The surface that this nanobody covered is built mostly from loops, with short stretches of helix at its edges. It offers a phenylalanine, prolines and other nonpolar side chains, mixed with charged residues and backbone groups available for hydrogen bonding. It belongs to a thiosulfate sulfurtransferase (rhodanese) from Sphingobacteriaceae, and the sequence used may be just one domain of that protein.

Target: MARIIKFEKNDCAPCAQVSAYLDQKGLSYETINPFDQPDLAAKFKIRTVPTVLVLENEEIQQRIIGFKPEELATIAL

Starting nanobody: QLQLVESGGGLVQAGGSMRLSCAASRNIIRIEFGWHRQAPGKQRELVAKIDGSRTKYADSVKGRFTISRDNTKNTVYLQMNSLKVEDTAVYYCAAYDKDDDFFYWGQGTQVTVSS

Predicted complex (target, then binder):
């Protein structure tokens, strides 16, 4: 039931590092560019990329700002 | 920090034209810009964006709106032609700084299109 959203942009090296980590862990996630979907950026208060949100029942359980492998490792399947 | 100040909004008749300006507080070479808008009762949406020479437009404004930049004046423009009542919204200048990976928004400028 967990929903994983990665906020990203093109030409963003730490965004690519986050994607590589999530892919290697076999986690499914959505990608959103805050510029293209400013309503979602405002809703979730996104100010920088990469930002990973883990949602449960539409509530934010985790917010991980930047490439932080130690925090990303805490995401449950 | 990046400061963004929008100007040029106001009241205009349908079919008319208006140009919005967004003045940035520093050099804009490494900054991607966009214009977003929020109509009454609607969610904020992308109108146009520019990154270097590459531009993209919402389908609803293609052929009517043009985004441009003047790096010597640290300013981004939105030329709006053939305005419609549904273009009525608060227009926000938005920026992404490629060096700090932060997004910035201005305070917004009201555009009201009357029929």
């Amino acid at each position: 039931m967990a929903r994983i959203i990665k906020f990203e942009k093109n030409d963003c090296a730490p965004c690519a590092q986050v994607s590589a980590y999530l892919d290697q862990k076999g986690l499914s996630y959505e990608t959103i560019n805050p510029f293209d979907q400013p309503d979602l950026a405002a809703k979730f208060k996104i100010r920088t990329v990469p930002t990973v949100l883990v949602l449960e029942n539409e509530e934010i359980q985790q917010r991980i700002i930047g490439f932080k492998p130690e925090e990303l490792a805490t995401i449950a399947l | 920090q990046l400061q963004l100040v929008e100007s040029g909004g106001g009241l205009v008749q349908a079919g008319g034209s208006m140009r919005l300006s967004c003045a940035a507080s520093r050099n804009i070479i490494r900054i991607e810009f966009g214009w977003h808008r929020q109509a009454p009762g609607k969610q904020r949406e992308l109108v146009a964006k520019i990154d270097g020479s590459r531009t993209k437009y919402a389908d609803s404004v293609k052929g009517r709106f043009t985004i441009s930049r003047d790096n010597t004046k640290n300013t981004v423009y939105l030329q709006m032609n053939s305005l419609k009542v549904e273009d009525t919204a608060v227009y926000y200048c938005a920026a992404y700084d490629k060096d700090d990976d932060f997004f910035y928004w201005g305070q917004g400028t009201q555009v009201t299109v009357s029929s």

Every structure and every change in binding described here was computed, and none was measured. Residues are numbered sequentially along each chain, without an antibody numbering scheme. A script chose the substitutions, all in the binder, and each variant was built on and compared with the baseline, meaning the best design so far.

Ala94Phe/Phe102Glu ranked lower than the starting design. Both positions lie in the binder's CDR3 loop, where Ala94 had rested against target Phe35 and Phe102 against target Thr48. The variant could not be placed reliably on the target, so crowding at 94 and lost packing at 102 remain only possibilities.

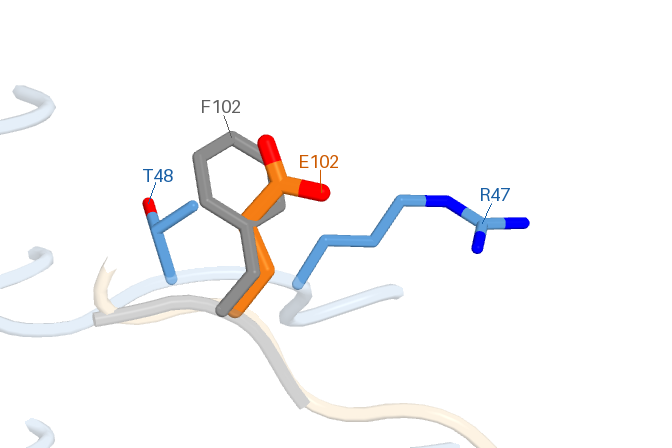
Binder Phe102Glu beside target Arg47 and Thr48, with the old side chain in gray, the new one in orange and target residues in blue. The close-ups each come from a single predicted structure, whose polar contacts are dashed; some don't hold up in repeat predictions, and the text doesn't count them.

With Phe33Met/Phe103Val, the modelled interaction got much weaker. Phe33, in CDR1, had only grazed target Phe35, whereas Phe103, in CDR3, had spread across target Lys9, Pro34, Phe35 and Arg47 through Val49. No trustworthy complex emerged. Valine may have been too short for that site, though its effect was not isolated.

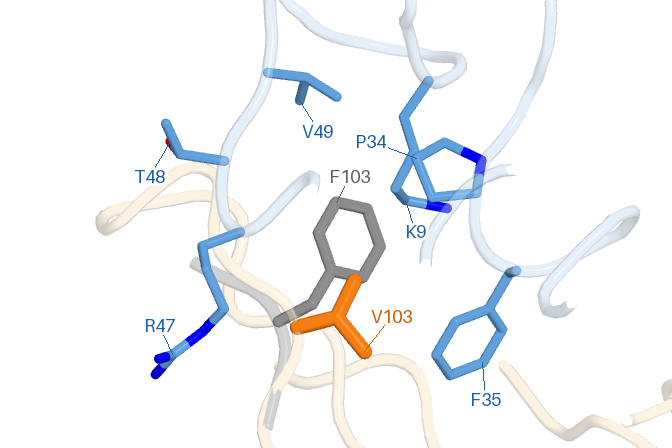
Phe103Val, overlaid on the earlier design's pose, among target Lys9, Pro34, Phe35 and Arg47 through Val49.

Gly34Met, in CDR1, was predicted to diminish binding sharply. The glycine had sat at the edge of contact with target Phe35, and the variant had no dependable binding geometry. Since glycine lacks a side chain, a reasonable inference is that methionine needed more room than was available.

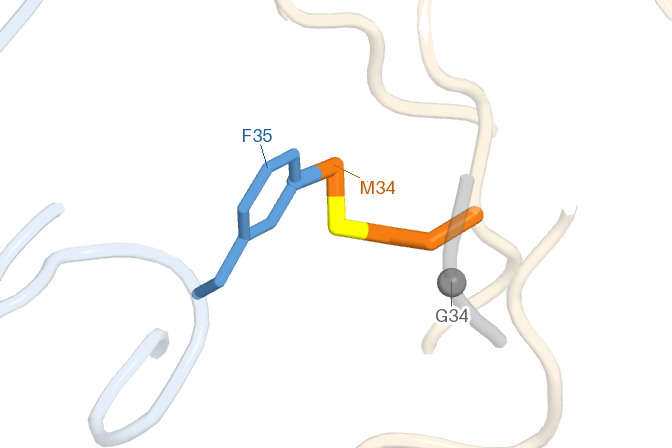
Gly34Met next to target Phe35.

Phe33Tyr left the ranking about the same and was not kept. Either ring merely brushed target Phe35, so the added hydroxyl apparently had little to do at the interface.

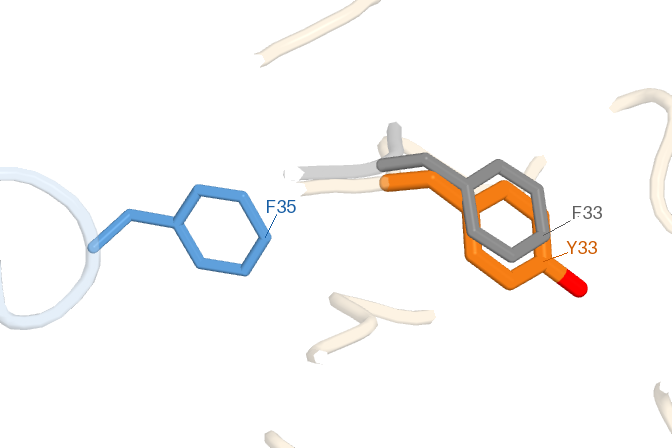
Phe33Tyr near target Phe35.

Phe103Leu was predicted to boost binding greatly and became the baseline. Leucine kept the backbone hydrogen bond to target Arg47 and settled against Pro34, Ile46 and Arg47, a more compact patch than the ring had covered. Elsewhere, binder Lys56 gained a salt bridge to target Asp36, and binder Asp101 gained contact with target Val49. A flexible, branched side chain probably fitted here better than a broad, flat ring, even though it touched less of the target.

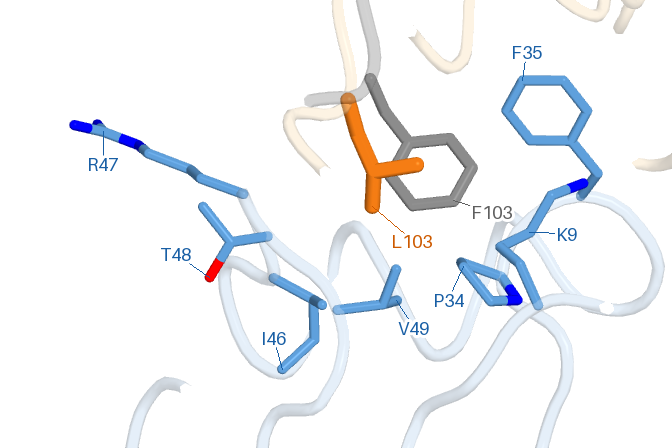
Phe103Leu with target Lys9, Pro34, Phe35 and Ile46 through Val49.

The modelled interface deteriorated badly with Ala95Tyr/Asp101Ser, both in CDR3. Position 95 stayed marginal to target Phe35, but serine lost the backbone hydrogen bond and packing that Asp101 had made with target Val49. Binder Glu32 also lost its salt bridge to target Lys9, and Leu103 traded packing against target Ile46 and Arg47 for Phe35. This suggests a shifted loop, which either substitution could have caused.

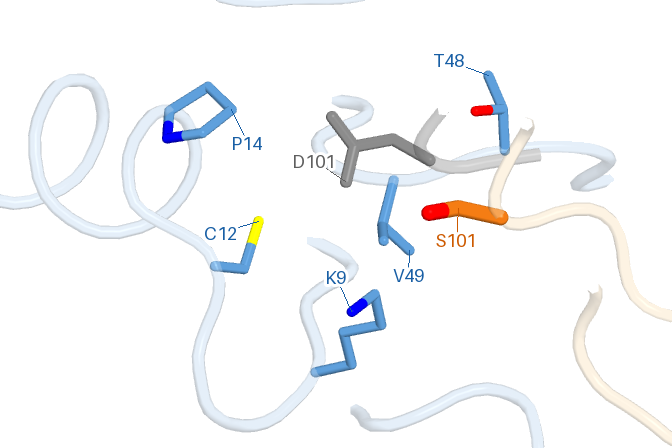
Asp101Ser with target Lys9, Cys12, Pro14, Thr48 and Val49.

Glu32Val/Gly34Tyr ranked far lower, with no convincing bound arrangement. Glu32, in CDR1, had paired with target Lys9 and leaned on Phe35. Valine cannot form that salt bridge, and tyrosine added bulk where the glycine had approached target Phe35, so both were plausible culprits.

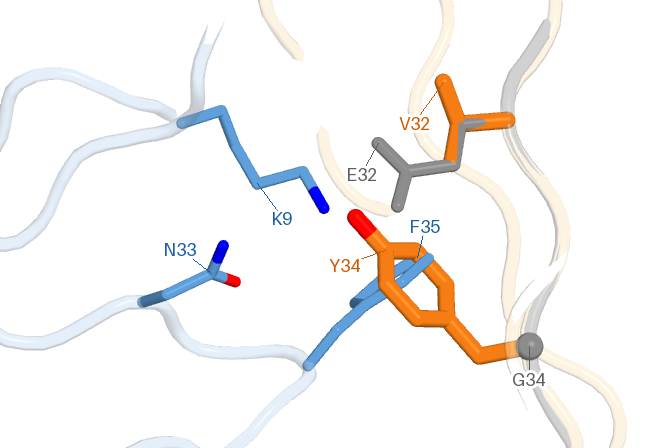
Glu32Val/Gly34Tyr, superimposed on the earlier design's pose, with target Lys9, Asn33 and Phe35.

Glu32Asp was expected to hurt considerably. Aspartate preserved the salt bridge to target Lys9 but, being one carbon shorter, no longer lay against Phe35. The links from binder Lys56 to target Asp36 and the packing of binder Asp101 against target Val49 also disappeared. Charge alone seemed insufficient here, and glutamate's reach probably mattered too.

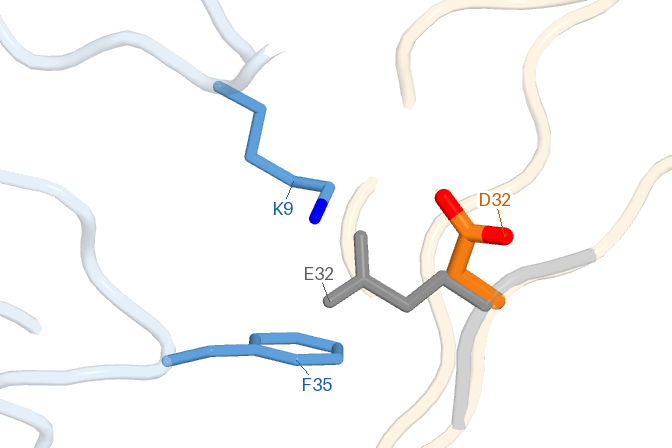
Glu32Asp beside target Lys9 and Phe35.

Tyr96Phe/Phe102Tyr, both in CDR3, made the modelled interaction much weaker. Locally, packing grew: Phe96 kept target Lys9, Phe35 and Val49 and added Pro34, while Tyr102 pressed against Arg47 and Thr48, which the baseline's Phe102 only skimmed. However, the salt bridges from binder Glu32 and Lys56 were lost, and Leu103 exchanged target Ile46 for Phe35. Those losses may have outweighed the added contact, though neither substitution can be singled out.

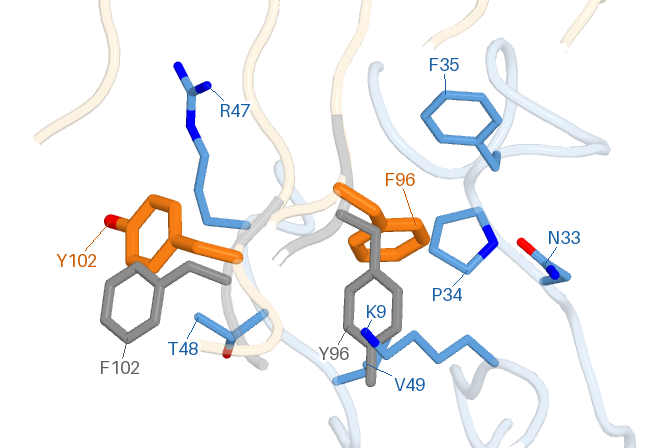
Tyr96Phe/Phe102Tyr with target residues including Lys9, Pro34, Phe35, Arg47 and Thr48.

Glu32Arg/Tyr96Phe ranked far below the baseline and gave no reliable complex. Arginine put a positive charge where glutamate had paired with target Lys9, making repulsion a likely contributor. The simultaneous loss of the hydroxyl from Tyr96, another neighbour of that lysine, may also have counted.

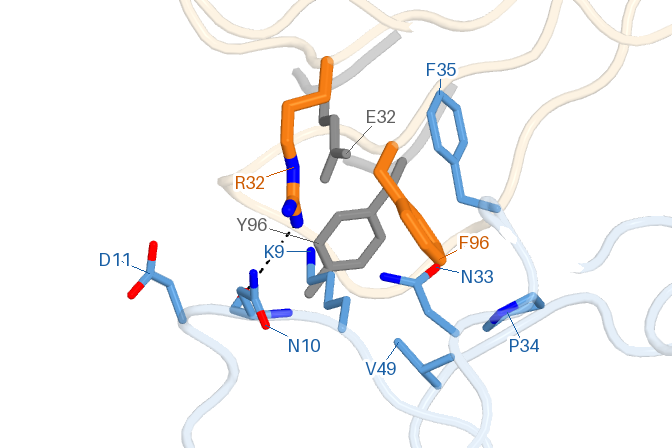
Glu32Arg/Tyr96Phe with target residues including Lys9, Phe35 and Val49.

Predicted binding fell steeply with Gly34Trp/Ala95Trp. Two tiny binder residues on the fringe of target Phe35 became the largest amino acid, and the nanobody's placement became uncertain. Crowding, against the target or within the binder, is the natural inference.

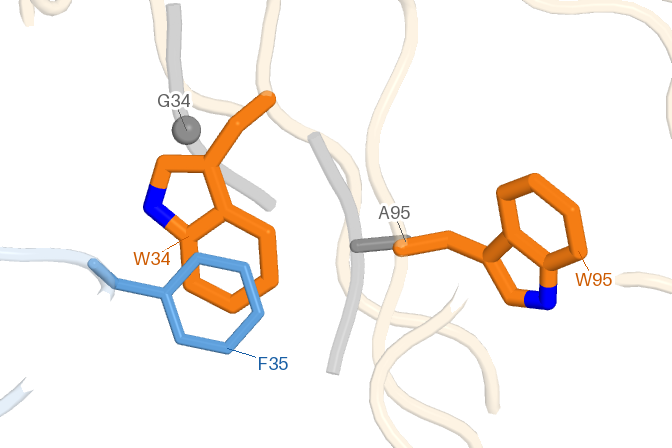
Gly34Trp/Ala95Trp near target Phe35.

Gly34Ile/Ala95Trp was expected to hurt a great deal. Isoleucine did make contact with target Phe35, while Trp95 stayed peripheral. Binder Leu103 and Trp105 also gained contact with that ring, and Trp105 formed a hydrogen bond to the backbone of target Ile46. Against these gains, only the salt bridge from binder Lys56 was lost, so the contacts do not readily explain the drop.

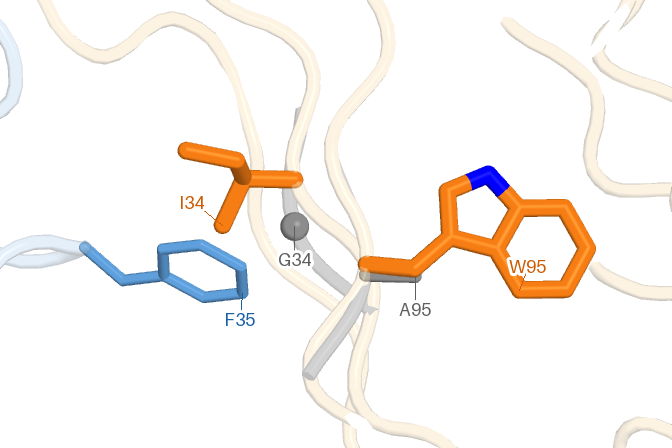
Gly34Ile/Ala95Trp beside target Phe35.

For Glu32Asp/Phe33Lys, the ranking was far lower and the binding mode unresolved. Shortening the acid that met target Lys9 and Phe35 had already been costly alone. Replacing the neighbouring aromatic residue with lysine might also have unsettled CDR1.

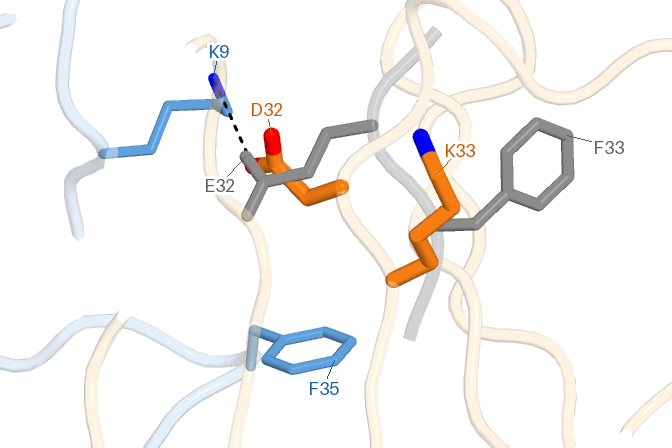
Glu32Asp/Phe33Lys with target Lys9 and Phe35.

Phe33Val/Asp101Val was predicted to diminish binding severely. Binder Phe33 had hardly met the target, while Asp101 had held target Val49 through packing and a backbone hydrogen bond. Valine branches close to the backbone and might have altered either loop, but there was no credible complex to inspect.

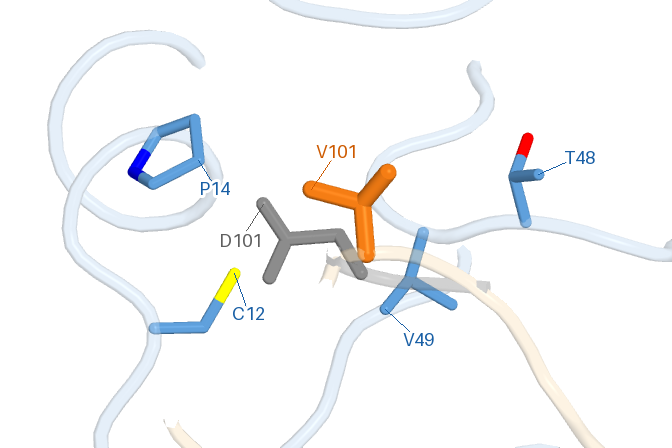
Asp101Val with target Cys12, Pro14, Thr48 and Val49.

With Lys98His/Phe102Trp, the modelled interface improved, and both CDR3 substitutions were carried forward. Tryptophan lay against target Arg47 and Thr48, where phenylalanine had made only glancing contact. His98 remained peripheral, near target Asn10 and Asp11, much as lysine had been near Asp11. A broad indole suits packing along an arginine side chain, which offers a plausible explanation, but the gain belongs to the pair.

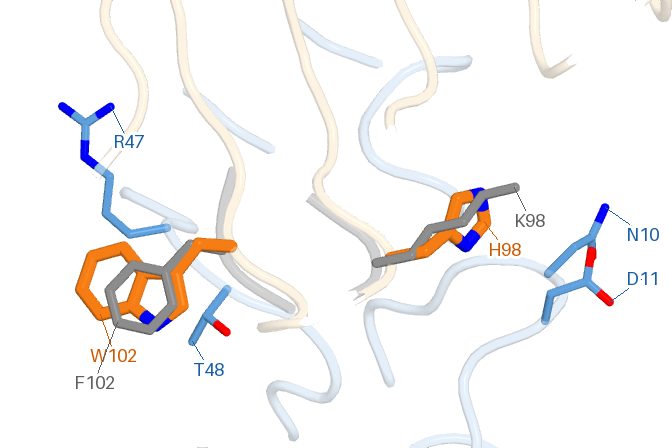
Lys98His/Phe102Trp with target Asn10, Asp11, Arg47 and Thr48.

Asp100Thr/Asp101Tyr made the modelled interaction stronger and became the new baseline. Position 100 still only brushed target Thr48. Tyr101 retained the backbone hydrogen bonds to target Thr48 and Val49 and the packing against Val49, while extending to Cys12 and Pro14. A close approach of like charges, binder Asp51 and target Asp11, disappeared, as did the salt bridge from binder Lys56. Covering more nonpolar surface may have helped, although the substitutions were not tested separately.

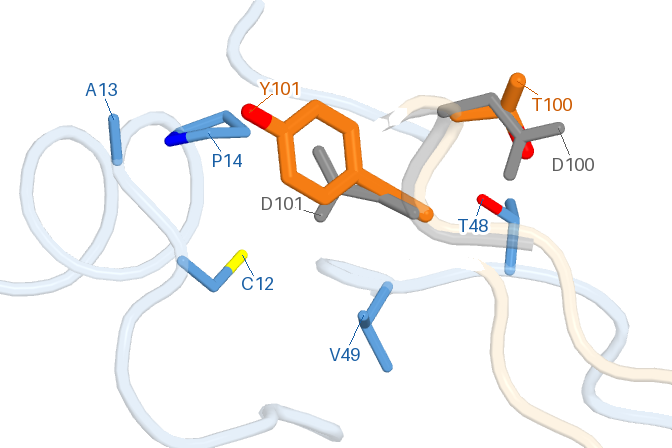
Asp100Thr/Asp101Tyr with target Cys12, Ala13, Pro14, Thr48 and Val49.

Tyr96Lys/Leu103Val ranked far lower and could not be positioned with confidence. In the baseline, Tyr96 lay against target Lys9, Phe35 and Val49, and Leu103 by then touched target Pro34, Phe35 and Ile46 through Thr48. Lysine brought a positive charge toward target Lys9 and valine shortened a well-packed side chain, so either could have been responsible.

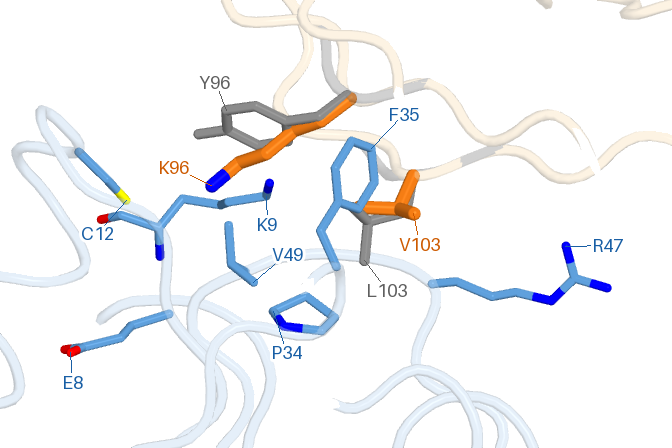
Tyr96Lys/Leu103Val, overlaid on the earlier design's pose, with target residues including Lys9, Pro34, Phe35, Arg47 and Val49.

The best design overall carried Lys98His/Asp100Thr/Asp101Tyr/Phe102Trp/Phe103Leu, all in CDR3. It ranked far higher than the start, and its interface was predicted with confidence.

Final nanobody: QLQLVESGGGLVQAGGSMRLSCAASRNIIRIEFGWHRQAPGKQRELVAKIDGSRTKYADSVKGRFTISRDNTKNTVYLQMNSLKVEDTAVYYCAAYDHDTYWLYWGQGTQVTVSS

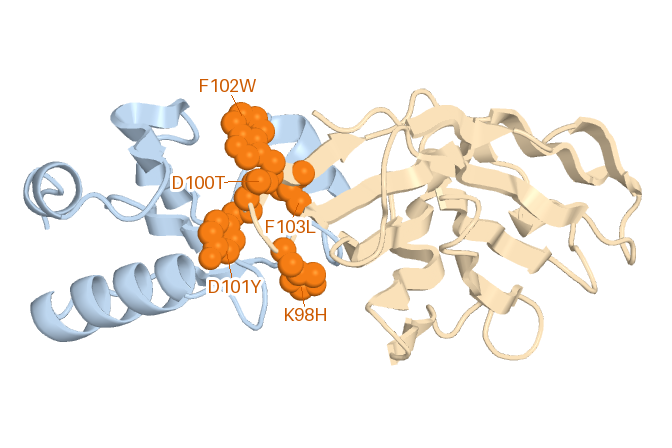
The final complex, with the target in pale blue, the binder in pale orange and side chains that differ from the start as orange spheres.

Against this target, the predictions favor a binder that surrounds target Phe35, as Glu32, His36, Lys49, Ala94, Tyr96 and Leu103 did. Position 32 was best as glutamate, which reached both that ring and target Lys9. At 103, leucine clearly outranked phenylalanine. Binder Lys49 paired with target Asp36, while framework residues His36, Gln43, Arg44 and Leu46 covered target Asp36, Pro38 and Asp39, though none of these was varied.

Along target Arg47 to Val49, the predictions favor backbone hydrogen bonds from binder positions 101 and 103, together with large aromatics: tyrosine at 101 reaching target Cys12 and Pro14, and tryptophan at 102 over target Arg47 and Thr48. Each aromatic arrived with a partner substitution, so its own share is uncertain.

The clearest things to avoid in the binder are shortening Glu32 and adding bulk at Gly34. Paired substitutions also argue, less directly, against removing the negative charge at 32, enlarging Ala94 or Ala95, replacing Tyr96, losing the aromatic ring at 33 or putting valine at 103. Extra contact alone did not ensure a higher rank, and the designs that gained from it kept Glu32, Gly34 and Tyr96 in place.